Mutational analysis of an antibody Fv against a winged helix-turn-helix regulator

The starting design was an antibody Fv modelled against a winged helix-turn-helix transcriptional regulator from an Actinomycetes bacterium. Its heavy chain (HC) lay across the target's helices, and its light chain (LC) reached the strands.

Target: MGDPSRLRILELLRGEGELAVGDLVARLGLAQPKVSNHLACLRWCGFVASRREQRAVYYRIPDKRVVDMLGLAHALLEDNEEHVAACCRIEER

Starting design: VH: QVQLQQSGPELVRPGASVKISCKASGYDVGYRSLNWVKQRPGQGLEWIGWIVIAYGTSKYNEKFKGKATLTVDKSSSTAFMQLSSLTSEDSAVYFCATSYNRALIYWGQGTTVTVSS VL: DIVMTQAAFSNPVTLGTSASISCRSSKSLVDSSGNNYLYWYLQRPGQSPQLLIYRASNRASGVPDRFSGSGSGTDFALRISRVEAEDVGVYYCGQGFEEPYTFGTGTKLELK

Predicted structure:
Amino acid sequence: MGDPSRLRILELLRGEGELAVGDLVARLGLAQPKVSNHLACLRWCGFVASRREQRAVYYRIPDKRVVDMLGLAHALLEDNEEHVAACCRIEER
Amino acid sequence: QVQLQQSGPELVRPGASVKISCKASGYDVGYRSLNWVKQRPGQGLEWIGWIVIAYGTSKYNEKFKGKATLTVDKSSSTAFMQLSSLTSEDSAVYFCATSYNRALIYWGQGTTVTVSS
Amino acid sequence: DIVMTQAAFSNPVTLGTSASISCRSSKSLVDSSGNNYLYWYLQRPGQSPQLLIYRASNRASGVPDRFSGSGSGTDFALRISRVEAEDVGVYYCGQGFEEPYTFGTGTKLELK
Repeated sequence: MGDPSRLRILELLRGEGELAVGDLVARLGLAQPKVSNHLACLRWCGFVASRREQRAVYYRIPDKRVVDMLGLAHALLEDNEEHVAACCRIEER
Repeated sequence: QVQLQQSGPELVRPGASVKISCKASGYDVGYRSLNWVKQRPGQGLEWIGWIVIAYGTSKYNEKFKGKATLTVDKSSSTAFMQLSSLTSEDSAVYFCATSYNRALIYWGQGTTVTVSS
Repeated sequence: DIVMTQAAFSNPVTLGTSASISCRSSKSLVDSSGNNYLYWYLQRPGQSPQLLIYRASNRASGVPDRFSGSGSGTDFALRISRVEAEDVGVYYCGQGFEEPYTFGTGTKLELK
């Protein structure tokens, strides 16, 4: 959950629904082995579930609480946009 | 609950370029693929490609590589499509549309591009 | 690319009767789980396309129950019971099975 790439995977699945590994690779611009490794970790932690098709594995967020948590986090960032931006600049030393 | 507002009509000459916009607002819009679709007068729909506003990544239908260039301004949540080397075959209505589970659910109002000598 | 084939016009219909619009794909759109990646859109005059049916047979939110989708694999149909004046427009089938996503050329629903 703290890895930026894992968060981005969850954001895509929340926003676009169920996606195959290749769909995630194309949208993230990351190498497929990296995306697959992140998905394995997310599945181990219960944040994503998979289903197999003949030539692809599709992923989704199975738990509504994960969907809601991402939505709440996004809403908080929008409400505090000015403060968050300033904070990030300070930490980028 | 997603809204897509497109820029107004464009009248341009052959050989020129045009850049049209699609401003997105609403739930999760930045994390969905924003698709561009071409409709020529009295004809069907052609998928041009998609762009993800949050990440700036894009993918094109091979047919439109070199014709269309997709970009974003993340701060304004606005996607852009530039069409280059315009010909009369580029005269069309262009839609932006978001997808969920591969369906194009929310559509902009369309932008008419007219290429006229 | 998957070719989606529709007739340009439906048989003209009388208000209150049923209409049926066919769509054929050049490749099967069903996955091993039985999901058909076939979608129906309506474009009323002067408007943007509107999603009617997703995954071949599921009505989108707010779509009246007089619209129903059927079919599997390569052959699909949209049925409109009790046609109303607001149903006039062009109906497109589209596939979401693989990129590039492709659409039929549209079938115009005409009233007698």

Numbering is sequential along each chain, and binder residues carry HC or LC. HC CDR-H1 and CDR-H3 converged on target G15 and E16, CDR-H2 rested against target R27, and LC CDR-L1 met target R51 and E53. All structures and all effects on binding were computed, not measured. Each step mutated the incumbent, the best design up to that point.

In step 1, HC Y31→K was predicted to render the binder far less potent. The CDR-H1 tyrosine had packed against target E11 and H74, and the variant had no reliable pose. Lysine could in principle pair with E11, but in this background it apparently did not compensate for the lost ring.

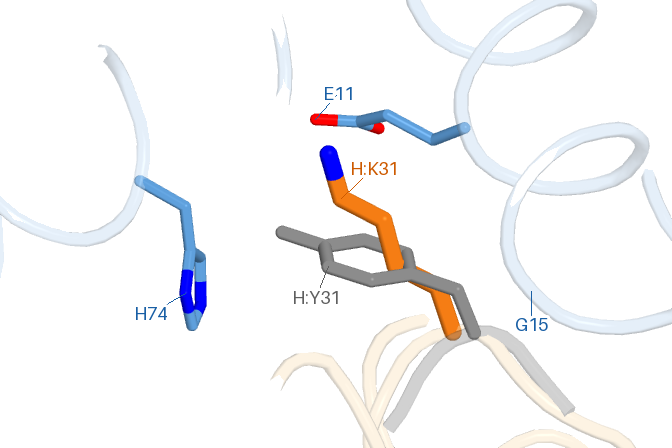
HC Y31→K overlaid on the incumbent's pose near target E11, G15 and H74, with the old side chain gray, the new one orange and target residues blue. These views use one predicted model apiece and draw its polar contacts as dashes; the description keeps to bonds found in a majority of the models.

In step 2, the LC D31→R/Y37→A variant had a weaker predicted hold on the target. In CDR-L1, arginine turned a like-charge approach to target E53 into a salt bridge. However, the aspartate's salt bridge and the tyrosine's hydrogen bond to target R51 both disappeared, as did a hydrogen bond from LC S32 to E53. These losses probably outweighed the gain.

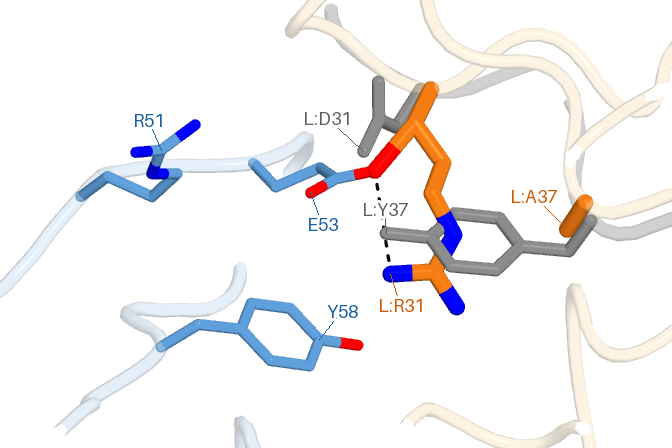
LC D31→R/Y37→A with target R51, E53 and Y58.

Step 3, HC Y55→S/S99→D, brought a steep decline in predicted affinity and left the pose uncertain. HC Y55 in CDR-H2 had packed on target R8 and L12, while HC S99 in CDR-H3 had hydrogen-bonded to target E16. Removing the ring or setting a carboxylate beside a glutamate could each have been responsible.

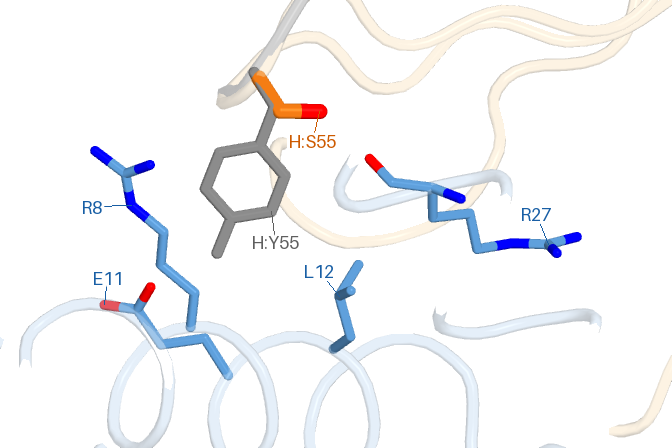
HC Y55→S overlaid on the incumbent's pose near target R8, E11, L12 and R27.

In step 4, modelled binding with HC Y31→N/N101→K worsened sharply. HC N101 in CDR-H3 had hydrogen-bonded to the backbone of target E16 and E18, a short-range fit that lysine may not reproduce. The ring at HC 31 was also gone, and without a dependable pose the cause remained open.

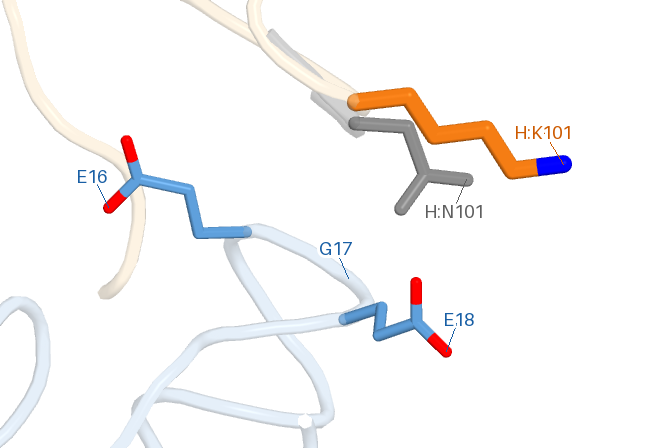
HC N101→K overlaid on the incumbent's pose near target E16, G17 and E18.

In step 5, HC Y31→V/V52→L was essentially inconsequential for predicted binding. Valine still packed on target E11 but no longer reached H74. The longer leucine in CDR-H2 kept target R27 and added L12. The changes may have offset each other, and the starting design remained the incumbent.

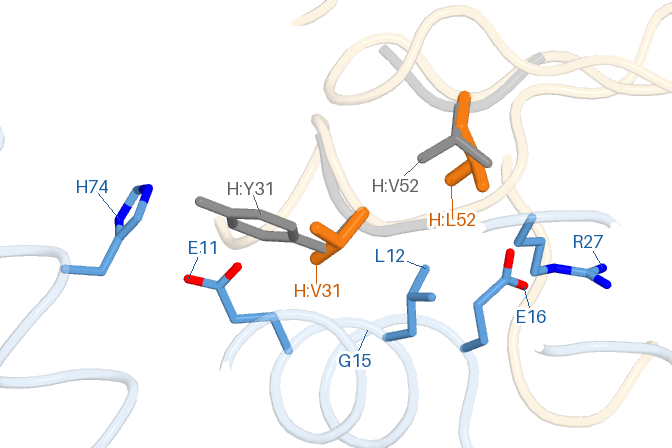
HC Y31→V/V52→L with target E11, L12, G15, E16, R27 and H74.

In step 6, HC Y31→E/S33→N was predicted to make the binder stick far less tightly. No credible pose emerged. Glutamate would have faced the like-charged target E11, and asparagine may have crowded the site where HC S33 in CDR-H1 had hydrogen-bonded to target E16 and R27.

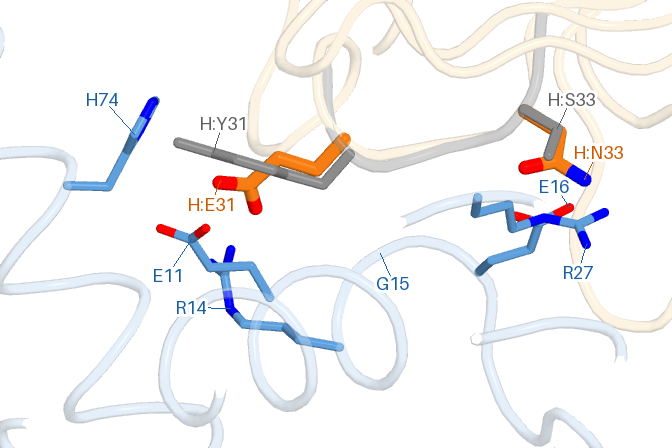
HC Y31→E/S33→N overlaid on the incumbent's pose near target E11, R14, G15, E16, R27 and H74.

In step 7, LC S33→G left the binder about equally potent in the model and was not retained. The CDR-L1 serine's hydrogen bond to target E53 vanished without replacement, suggesting that it had contributed little.

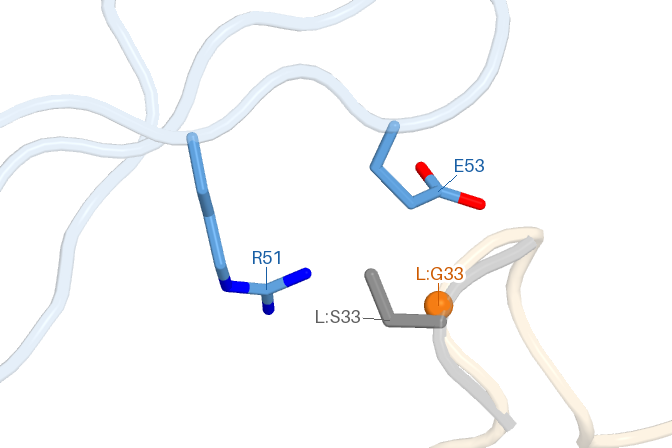
LC S33→G with target R51 and E53.

In step 8, the HC Y27→F/S33→M/Y100→S variant had a much weaker computed hold and no trustworthy pose. HC Y27 in CDR-H1 had packed on target R14, and phenylalanine preserved its ring. The likelier liabilities were methionine, which lacks serine's hydrogen-bonding hydroxyl, and removal of the CDR-H3 ring that had covered target G15, E16 and G17.

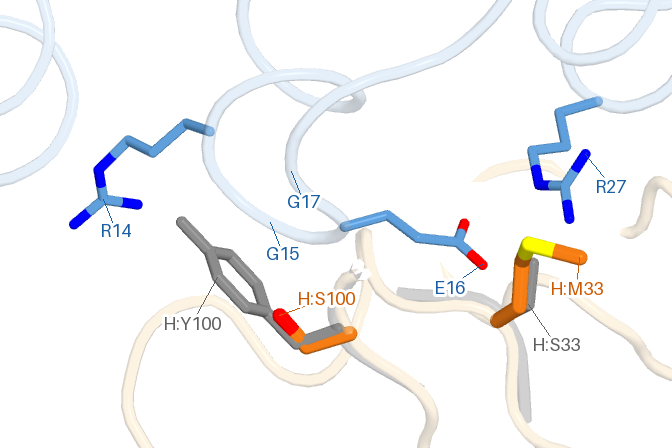
HC S33→M/Y100→S overlaid on the incumbent's pose near target R14, G15, E16, G17 and R27.

Step 9, LC S32→N, produced no real departure from the incumbent's predicted affinity and was not kept. The side-chain hydrogen bond to target E53 gave way to packing on Q54. The backbone hydrogen bond to E53 persisted, which may explain the tolerance.

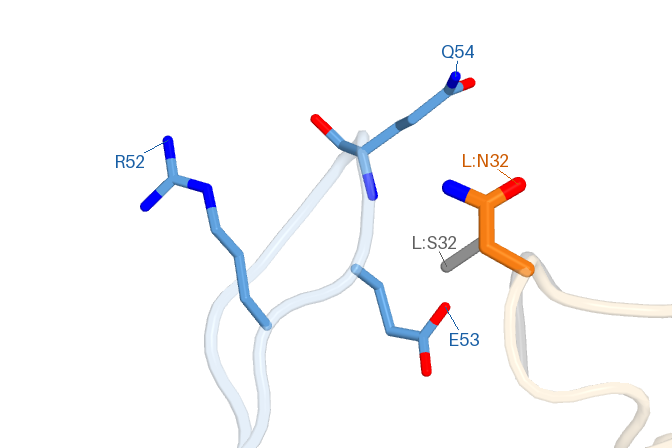
LC S32→N with target R52, E53 and Q54.

In step 10, predicted binding with HC D28→S improved. The CDR-H1 aspartate had packed on and formed a salt bridge with target R14, whereas serine hydrogen-bonded to both R14 and E11. A neutral hydroxyl, able to donate and accept, plausibly suited this mixed-charge surface better. The variant became the incumbent, despite losing the HC S33 bond to target R27 and HC Y55 packing on L12.

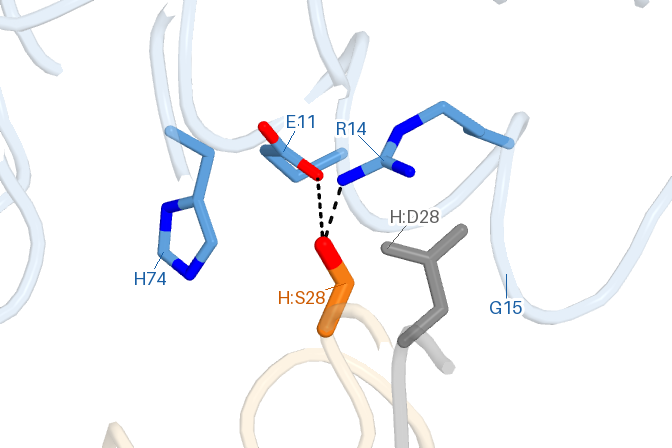
HC D28→S with target E11, R14, G15 and H74.

In step 11, HC Y100→N was very harmful to predicted binding. Asparagine hydrogen-bonded to the backbone of target G15 but gave up the packing across G15, E16 and G17. Polar contacts gained elsewhere did not compensate. Glycines leave the backbone exposed, and a flat ring probably covered this helix end better than a small amide.

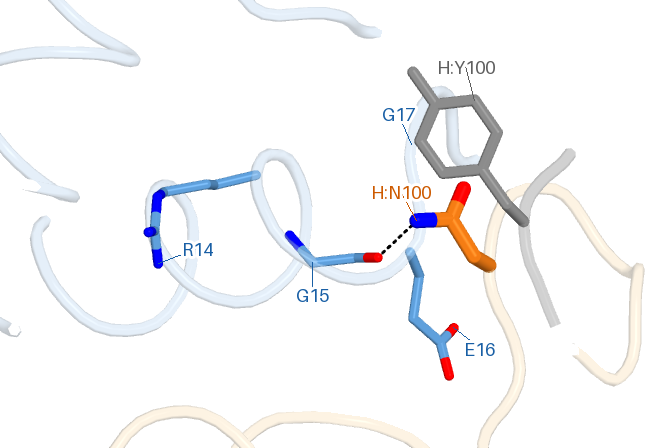
HC Y100→N with target R14, G15, E16 and G17.

In step 12, HC R32→Y/Y100→W made the modelled binder stick less tightly. The new CDR-H1 tyrosine kept the arginine's packing on target G15 and E16 and hydrogen-bonded to R14. Tryptophan, however, only grazed the G15 to G17 patch, and HC Y27 lost its packing on R14. Aromatic character alone seemed insufficient at HC 100, although neither mutation was isolated.

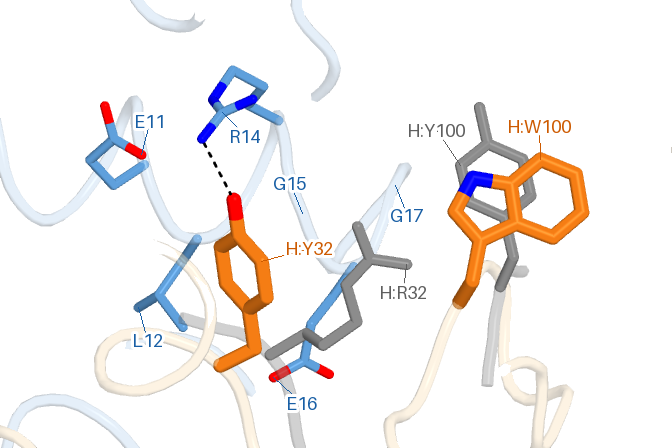
HC R32→Y/Y100→W with target E11, L12, R14, G15, E16 and G17.

In step 13, HC G30→R/Y31→K was predicted to render the binder more potent. Lysine gave up target H74 but packed on E11 and formed a salt bridge with it. Arginine brushed target E81, where glycine had made no lasting contact, and HC Y27 shifted from R14 to L77. The same lysine had fared very poorly in step 1, so its effect apparently depended on HC S28, HC R30 or both. Both mutations were carried forward.

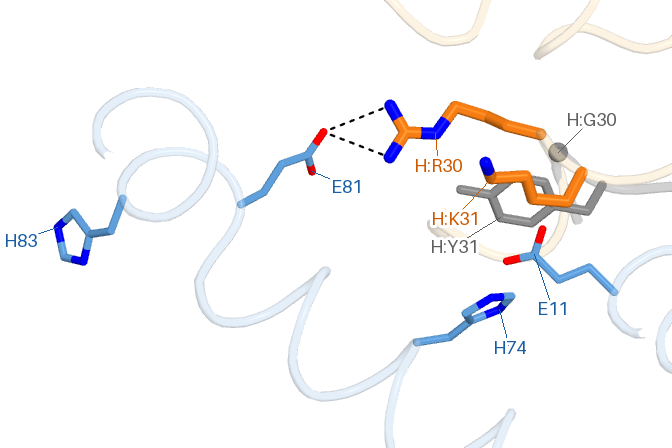
HC G30→R/Y31→K with target E11, H74, E81 and H83.

In step 14, the HC S33→K/LC D31→H/LC S33→V variant had a far weaker predicted hold, with no settled pose. LC S33 had been marginal, but LC D31 had supplied the salt bridge to target R51. Lysine, though opposite in charge to target E16, may have been too long to replace the HC serine bonded there.

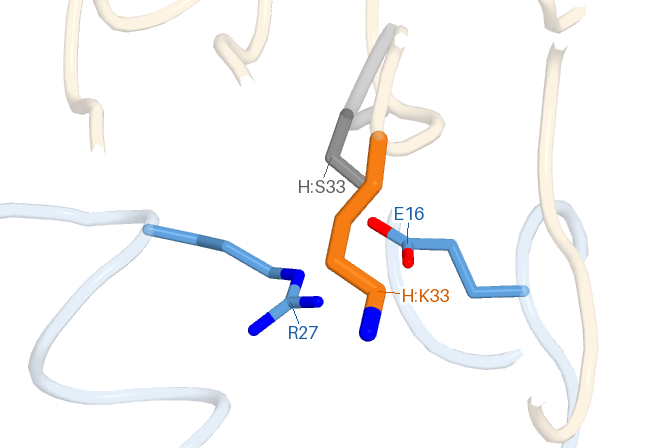
HC S33→K overlaid on the incumbent's pose near target E16 and R27.

Step 15, HC R32→Q/HC S99→N/LC S33→G, improved predicted affinity over the incumbent. Glutamine preserved the arginine's hydrogen bond to the target G15 backbone and its packing on G15 and E16. Asparagine hydrogen-bonded to E16, which the serine by then scarcely reached. The LC position stayed marginal. The added bond was a plausible source of the gain but was not isolated, and all three mutations were retained.

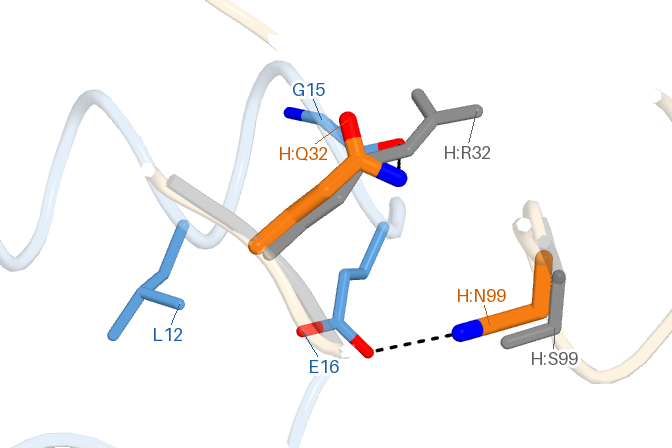
HC R32→Q/S99→N with target L12, G15 and E16.

In step 16, computed binding with HC W50→E/LC Y37→F worsened greatly, and the pose could not be placed reliably. Glutamate removed the broad CDR-H2 ring that had packed on target A26 and R27, while phenylalanine lacked the hydroxyl that had bonded to target R51. Either loss may have mattered.

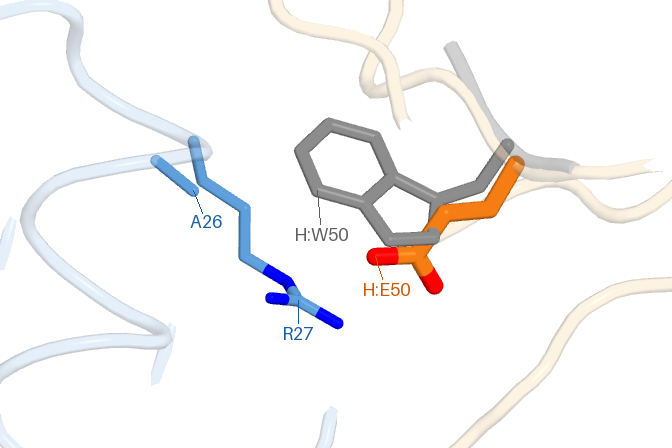
HC W50→E overlaid on the incumbent's pose near target A26 and R27.

The best design was that of step 15, carrying HC D28→S/G30→R/Y31→K/R32→Q/S99→N and LC S33→G. It was predicted to bind far better than the start. In its confidently modelled interface, HC R30 formed a salt bridge with target E81, HC S28 bonded to R14 and H74, and HC Y27 packed on H74, L77 and E78.

Final design: VH: QVQLQQSGPELVRPGASVKISCKASGYSVRKQSLNWVKQRPGQGLEWIGWIVIAYGTSKYNEKFKGKATLTVDKSSSTAFMQLSSLTSEDSAVYFCATNYNRALIYWGQGTTVTVSS VL: DIVMTQAAFSNPVTLGTSASISCRSSKSLVDSGGNNYLYWYLQRPGQSPQLLIYRASNRASGVPDRFSGSGSGTDFALRISRVEAEDVGVYYCGQGFEEPYTFGTGTKLELK

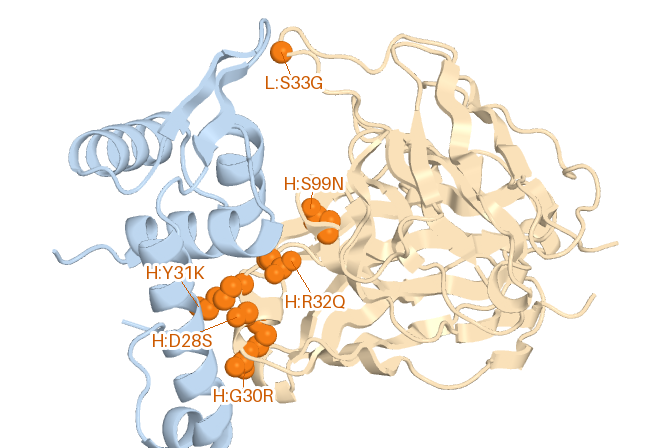
The final complex, with the target pale blue, the binder pale orange and side chains differing from the start as orange spheres.

Overall, the predictions favored an interface centered on target G15 to E18, with tyrosine at HC 100 for packing and neutral hydrogen-bonding residues around it: HC Q32, S33, N99 and N101. On the neighboring helical surface, they favored serine at HC 28 together with basic residues at HC 30 and 31, facing target E81 and E11. The best design also kept HC W50 and Y55 against target A26, R27 and R8, and LC D31 and Y37 paired with R51, whereas the LC 32 and 33 side chains tolerated the single changes tried.

The clearest changes to avoid were asparagine at HC 100 and lysine at HC 31 without its accompanying mutations. Larger residues at HC 33, acids facing target E11 or E16, loss of the CDR-H2 rings and loss of the R51 contacts were also disfavored, although each was tested only in combination.